# Reading a nanobody interface on CEPID_06110

An aspartate in a long loop marks this site on the bacterial UPF0225 protein CEPID_06110, placing a negative charge beside a largely hydrophobic patch. The binder is a nanobody of 124 residues.

Target: MNDSDRCPCCSGLSYGECCGRYHRGAAAPTAEALMRSRFSAFATHNADYLLQTWHEDSRPATLGFDDSIEFFRLNILHTTGGGPFDTHGTVEFEAFYRAGGTVGSQRENSSFTKVDGCWIYTQGEFV

Starting binder: QVQLVESGGGLVQAGGSLRLSCAASGFTNSPFNMAWFRRAPGKEREFVAAISWSGDKTFYTDSVKGRFTISRDHAKNTVSLQMNSLRPEDTAVYYCAAATPFIITDSSPNYGYWGQGTRVTVSA

In silico complex, binder last:
Amino acid sequence: MNDSDRCPCCSGLSYGECCGRYHRGAAAPTAEALMRSRFSAFATHNADYLLQTWHEDSRPATLGFDDSIEFFRLNILHTTGGGPFDTHGTVEFEAFYRAGGTVGSQRENSSFTKVDGCWIYTQGEFV
Amino acid sequence: QVQLVESGGGLVQAGGSLRLSCAASGFTNSPFNMAWFRRAPGKEREFVAAISWSGDKTFYTDSVKGRFTISRDHAKNTVSLQMNSLRPEDTAVYYCAAATPFIITDSSPNYGYWGQGTRVTVSA
């Protein structure tokens, strides 16, 4: 993924101006920014970023990706909390994928909490 | 709508084999990742094995590597767990679980669909 490429999270920004900053170590300022950066990590198979941003209580020991599944669009549907001064937040989203030429989508409501000033993913709920 | 139904559990002597099966329905045209978890009496549910939608990625907990094999059959929409060289410590209720296609993990919170379980008892 080059910095000049369109960001996978569908913010309308380049990767370098959007999720690339968080992948290189900048702290996401909101739960939504973290969610977008995690979607871009799913789309680029960046397992290290996903694990680093996962709450230790629910973090998997290992994770893998199915190379036959391509994520290509993210819609943020609803948020609660998750602002710069909040300590908890949720982000409901719809993620679109191709699987063997078939397009599908999945809705999830993800939960986030601040740990030491940084937004961290805790768990997702299927919708 | 979505249903997972396990079968193939039973009583077996140590050293024996069982094949568990999980039939999935209600996933019309949607990919999903599958896993097996187990709960021994008095213990927390633990990860056993997982398989990606395509079948190209599999994961196993260390205690079952080389003895258990997870596989899937897209034509029948089933996932199987071949359990060989069974030990008394493999005694548990085995649960089939499914997740959407984002990632394949050993973490139970990432699986949103669960079967009722099938009991496996391994006698000494």
């Amino acid at each position: 993924m080059n910095d000049s490429d369109r960001c996978p999270c569908c913010s309308g920004l380049s990767y370098g101006e959007c999720c690339g900053r968080y992948h290189r170590g900048a702290a996401a300022p909101t739960a939504e920014a973290l969610m977008r950066s995690r979607f871009s990590a799913f789309a680029t198979h960046n397992a290290d970023y996903l694990l680093q941003t996962w709450h230790e209580d629910s973090r998997p020991a290992t994770l893998g990706f199915d190379d036959s599944i391509e994520f290509f669009r993210l819609n943020i549907l609803h948020t609660t909390g998750g602002g710069p001064f909040d300590t908890h937040g949720t982000v409901e989203f719809e993620a679109f994928y191709r699987a063997g030429g078939t397009v599908g989508s999945q809705r999830e409501n993800s939960s986030f909490t601040k740990v030491d000033g940084c937004w961290i993913y805790t768990q997702g709920e299927f919708v | 709508q979505v249903q997972l139904v396990e079968s193939g559990g039973g009583l077996v002597q140590a050293g024996g084999s069982l094949r568990l099966s999980c039939a999935a329905s209600g996933f019309t045209n949607s990919p999903f990742n599958m896993a097996w978890f187990r709960r021994a009496p008095g213990k927390e549910r633990e990860f056993v094995a997982a398989i990606s939608w395509s079948g190209d990625k599999t994961f196993y907990t260390d205690s079952v590597k080389g003895r258990f094999t997870i596989s899937r059959d897209h034509a029948k929409n089933t996932v199987s767990l071949q359990m060989n060289s069974l030990r008394p410590e493999d005694t548990a209720v085995y649960y089939c679980a499914a997740a959407t296609p984002f990632i394949i993990t050993d973490s139970s919170p990432n699986y949103g669909y669960w079967g009722q379980g099938t009991r496996v008892t391994v006698s000494a």

All structures, and all verdicts on whether binding rises, falls or holds, are computed rather than measured. Numbering runs sequentially along each chain and follows no antibody scheme.

At the start, the binder's CDR2 loop meets that aspartate, target D66, while CDR1 rests near target I69 and Y97. CDR3 covers the patch around target F42 and follows the loop through P60 and G64. Each variant is built on, and compared with, the current lead, which is initially the starting binder.

## CDR3 and the aromatic patch

The first variant combines F102->L and I103->V in CDR3, and is predicted to be affinity-neutral. Binder L102 still touches target F42, F71 and Q106 but no longer reaches A95 or E108, and binder V103 keeps target F42, L63 and F65 while losing W54. A new hydrogen bond from binder D106 to target T62 may offset the smaller hydrophobic surface. The current lead stays.

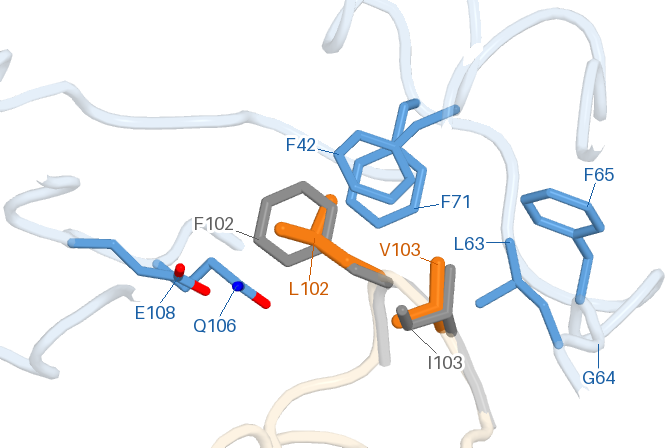
F102->L and I103->V near target F42, F65 and F71, with old side chains in gray, new ones in orange and target residues in blue. In every panel, a dashed line is a polar contact in that particular model; a bond that most other predictions lack is treated as absent in the text.

Following N33->L in CDR1 and Y111->Q in CDR3, the complex shows greatly impaired predicted binding. Binder N33 only grazes target D66, as binder Y111 does target F126, yet the variant cannot be placed reliably on the target. Such light contacts do not explain the loss, though either residue might support the binder's loop shape.

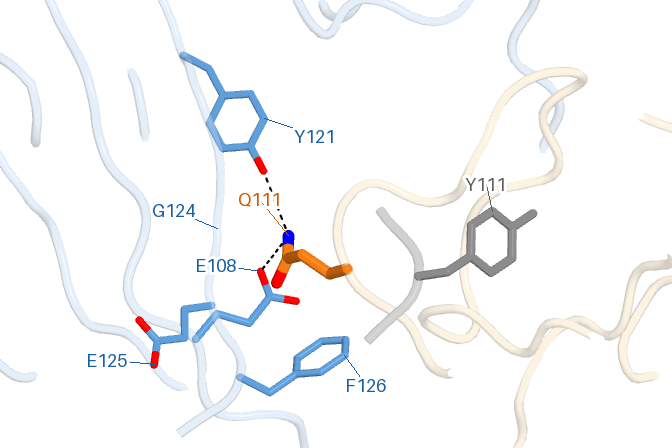
Y111->Q near target E108, Y121 and F126.

Carrying T100->S and T105->V in CDR3, the binder is expected to bind more readily, and becomes the current lead. Binder S100 stays against target F126 but hydrogen-bonds to target E108, where threonine bonds to Q106. Binder V105 replaces a hydroxyl with a methyl and adds target L63 to its contact with P60. Either the new polar partner or the better nonpolar match could be responsible.

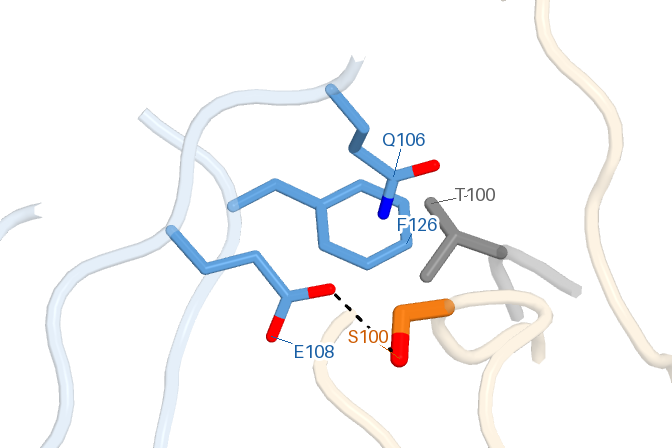
T100->S beside target Q106, E108 and F126.

## CDR1, CDR3 and the target's strands

With S30->R in CDR1, the modelled hold on the target tightens, and this change is also carried forward. Binder S30 merely brushes target Y97, whereas the long arginine donates a hydrogen bond to the backbone of target V127, the last residue of the chain. The extra reach is a plausible source of the gain.

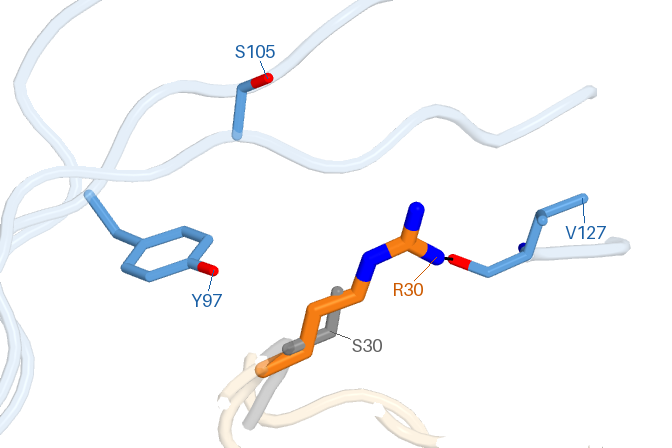
S30->R with target Y97, S105 and V127.

The pairing of P31->I in CDR1 with N110->H in CDR3 is predicted to reduce affinity. Binder I31 keeps proline's contacts with target I69 and Y97, and its backbone gains a hydrogen bond to target Q106. Binder H110 stays against target W54 but loses asparagine's bond to the backbone of target S58. Further away, binder K57 loses its salt bridge with target D67 and its bond to the F65 backbone. These polar losses may outweigh the gains.

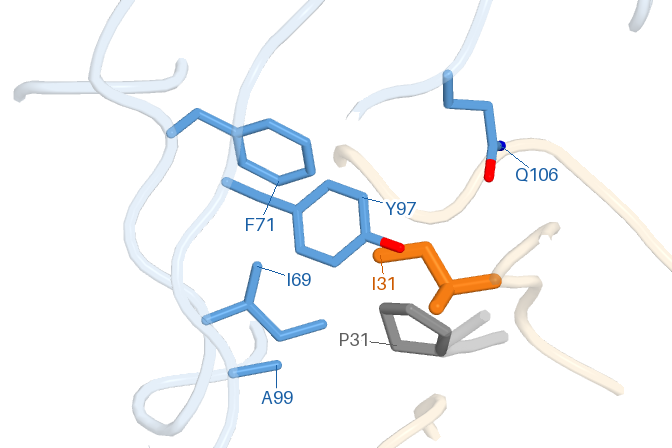
P31->I among target I69, Y97 and Q106.

Following P101->K and I103->R in CDR3, computed binding is severely impaired. Binder K101 leaves proline's place against target I69, F71 and Q106 for G124 and F126. Binder R103 retains isoleucine's contacts with target F42 and W54 and bonds to Y121, but brings its positive charge close to target R38. Repulsion, charge buried among aromatic rings and the loss of proline's rigidity could all contribute.

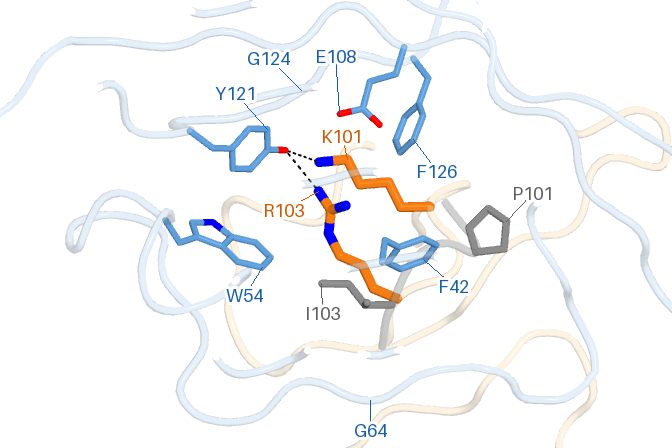
I103->R and P101->K with target F42, W54, Y121 and F126.

With R30->P in CDR1 and Y113->L in CDR3, the binder is expected to engage the target less readily. Proline has no hydrogen-bond donor, and the link to target V127 disappears. Binder Y113 lies against target F126 and bonds to its backbone, whereas leucine finds no lasting contact. Both changes release the target's C-terminal end, so the cost cannot be assigned to just one.

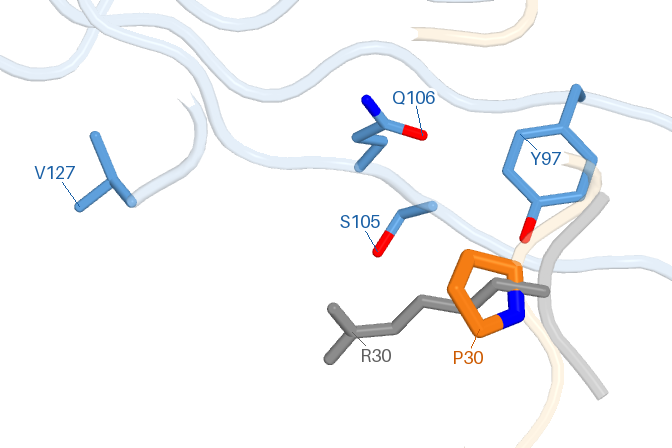
R30->P near target Y97, Q106 and V127.

## Along the target's long loop

With I103->V and S107->N in CDR3, the predicted hold tightens, giving a new current lead. Binder V103 keeps target F42 and F65 but gives up W54. Binder N107 preserves serine's contact with target P60 and its bond to the S58 backbone, and also bonds to the backbone of target R59. Nearby, binder V105 loses target L63. The added bond is a reasonable explanation, although neither change is tested alone.

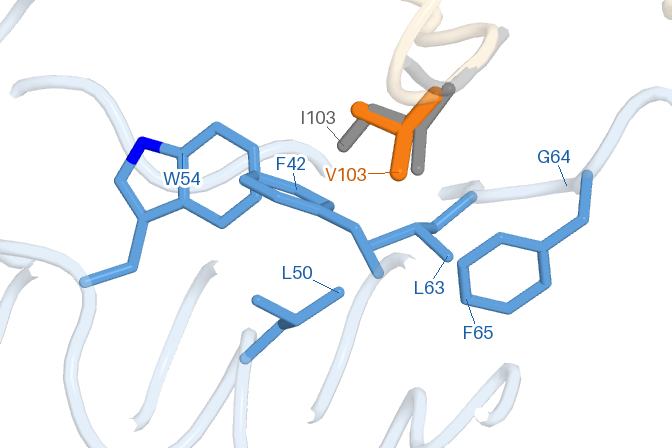
I103->V beside target F42, W54 and F65.

The variant with S52->N in CDR2 and N107->A in CDR3 is computed to be affinity-reducing. Binder position 52 touches target D66 with either side chain. Binder A107 still meets target P60, but its methyl cannot bond to the backbone of target S58 and R59, which suggests that this stretch prefers a polar partner.

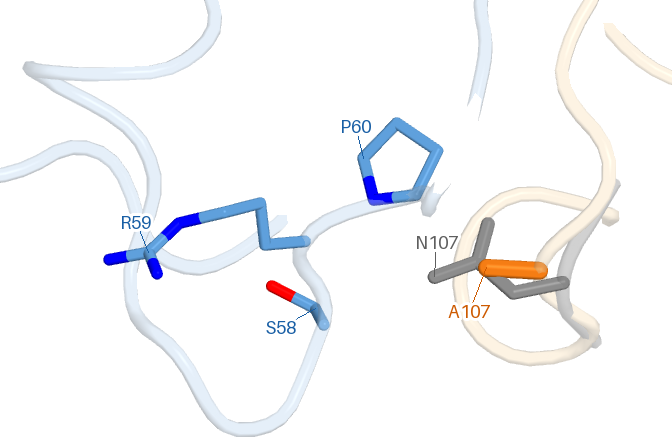
N107->A alongside target S58, R59 and P60.

Following S54->D in CDR2 and D106->E in CDR3, predicted binding falls sharply. Binder S54 hydrogen-bonds to target D66 through both backbone and side chain. Aspartate bonds to target S68 instead and sets a like charge beside D66. Binder E106, a methylene longer than before, keeps the bond to the backbone of target A61 but loses those to T62. Both repulsion and a poorer fit may be at work.

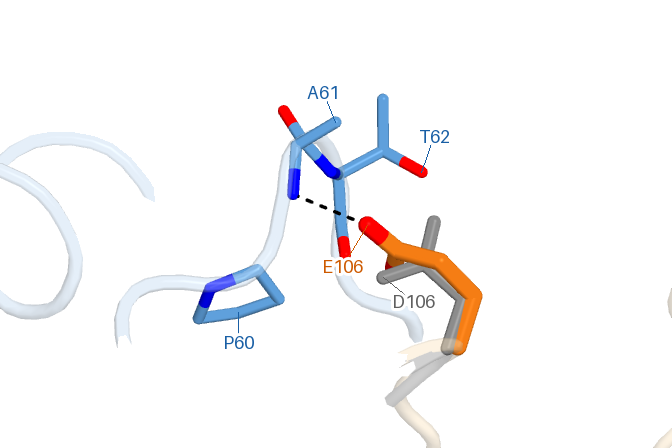
D106->E next to target P60, A61 and T62.

Bearing N107->G and N110->D in CDR3, the binder is expected to bind far less readily. Glycine gives up the contacts with target S58, R59 and P60, and may make CDR3 more flexible. Binder D110 bonds to target Y121, leaving W54 and S58. Neither position now holds the start of the target's loop, which may explain the size of the loss.

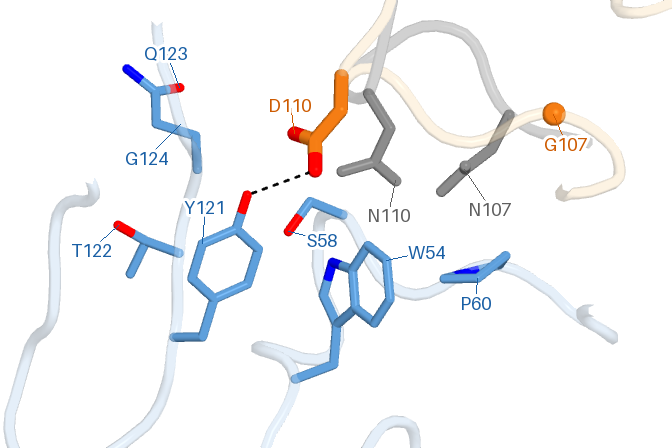
N110->D and N107->G with target W54, S58, P60 and Y121.

With N29->D in CDR1 and N110->T in CDR3, the modelled hold is essentially unchanged, and the current lead stays. Binder position 29 loses only a glancing contact with target Y97. Binder T110 just skims target W54 and lacks the bond to S58, while binder N107 loses its bond to target R59. These bonds appear dispensable here, perhaps because binder N107 still holds target S58.

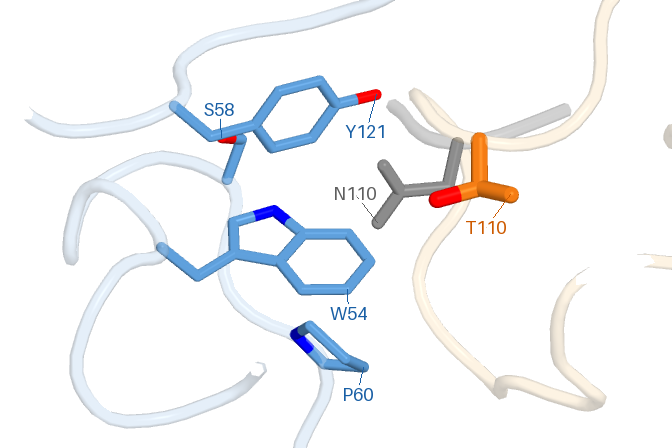
N110->T near target W54, S58 and P60.

On its own, S54->E in CDR2 is predicted to reduce affinity. Binder E54 keeps the backbone bond to target D66 and leans on target S68, but the bond made by serine's hydroxyl is gone. Binder D56 also sits close to target D66, like charge beside like.

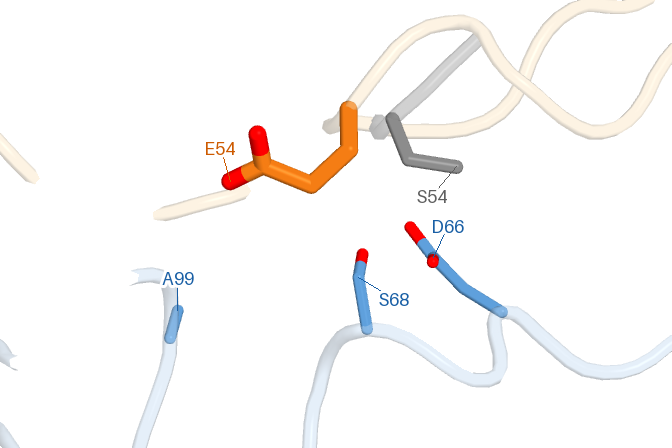
S54->E beside target D66 and S68.

## The hydrophobic center and its borders

Following P31->L in CDR1 and F102->W in CDR3, computed binding is about the same. Binder L31 retains target I69 and Y97 and adds a backbone bond to target Q106. Binder W102 keeps all of phenylalanine's partners, reaches target F39 and bonds to target E108. The patch seems to have room for a larger ring, but added contacts bring no clear benefit, and neither change is kept.

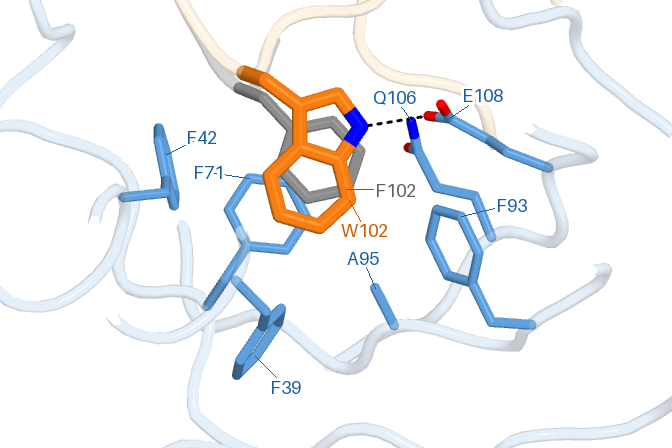
F102->W among target F39, F42, F71, F93 and E108.

Given N110->S in CDR3, the binder is expected to bind as before. Serine, like threonine, hardly reaches target W54 and misses the bond to S58, while binder N107 touches target R59 without bonding to it. This single change indicates that asparagine is not essential at binder position 110.

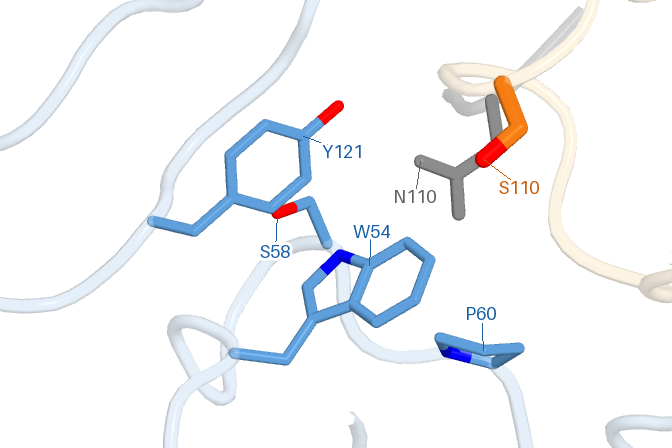
N110->S with target W54, S58 and Y121.

With S54->Q in CDR2, the predicted hold loosens. Glutamine rests against target S68 and makes neither of serine's bonds to target D66. Since it is neutral, an added negative charge cannot be the whole story at binder position 54. Aspartate, glutamate and glutamine are all larger than serine and all lose its side-chain bond, which points to a need for a small hydroxyl-bearing residue.

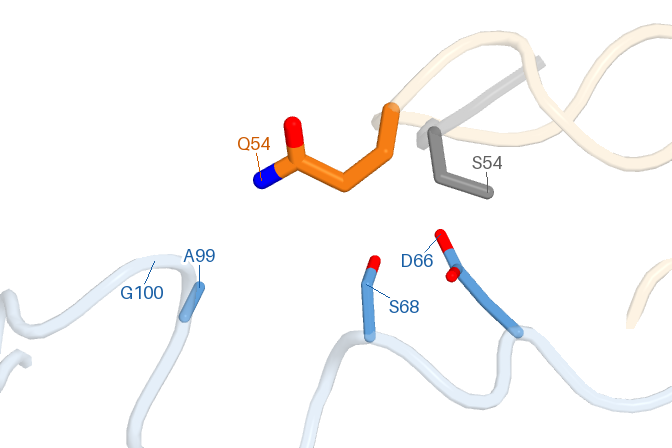
S54->Q near target D66, S68 and A99.

The I104->T variant in CDR3 is computed to be affinity-neutral and is not carried forward. Threonine loses isoleucine's close packing against target G64 but preserves the hydrogen bond between the two backbones. That bond, which either residue can supply, may be what matters here.

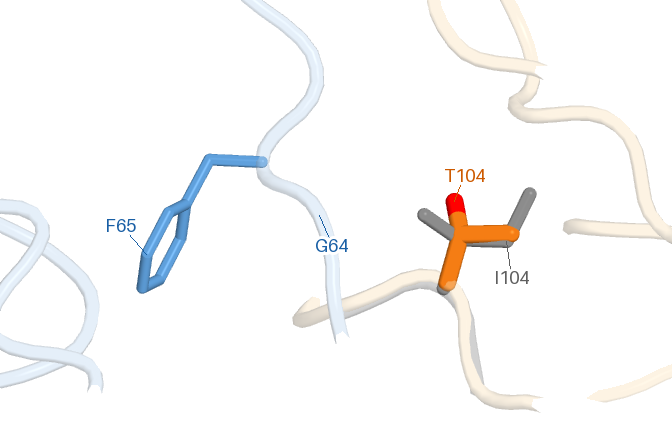
I104->T beside target G64 and F65.

## What the target asks of a binder

The best design overall carries S30->R, T100->S, I103->V, T105->V and S107->N. It is predicted to bind far better than the start, and its interface is modelled with confidence.

Final binder: QVQLVESGGGLVQAGGSLRLSCAASGFTNRPFNMAWFRRAPGKEREFVAAISWSGDKTFYTDSVKGRFTISRDHAKNTVSLQMNSLRPEDTAVYYCAAASPFVIVDNSPNYGYWGQGTRVTVSA

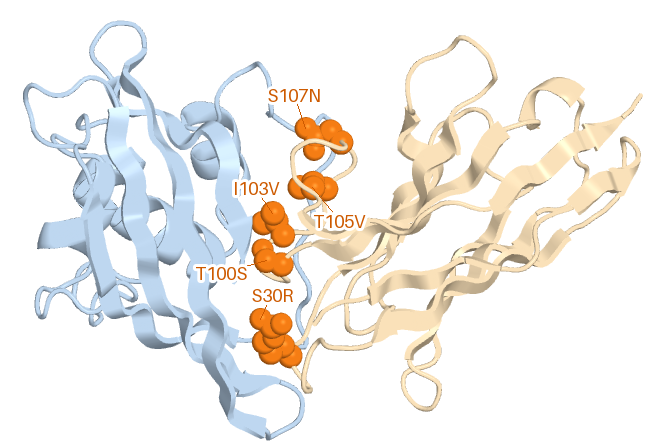
The whole final complex, with the target in pale blue, the binder in pale orange and side chains that differ from the start as orange spheres.

The predictions favor a nonpolar CDR3 center, with binder P101 against target I69, a large hydrophobic residue at binder 102 against target F42 and F71, and a branched aliphatic one at binder 103 against target F42 and F65. Binder 104 pairs its backbone with target G64 and accepts isoleucine or threonine. Binder S100 and V105 are favored as a pair.

Around that center, they favor short polar side chains matched to the target's loop: binder S54 for target D66, binder D106 for target A61 and T62, and binder N107 for the backbone around target S58. Binder 110 tolerates asparagine, serine or threonine. Arginine is favored at binder 30, although its bond to target V127 is not a steady feature of the final model.

The predictions argue against larger or acidic residues at binder 54. On the less direct evidence of paired changes, they also discourage positive charges at binder 101 and 103, lengthening binder D106, removing the polar side chain at binder 107, and assuming that lightly contacting residues such as binder N33 and Y111 are free to change.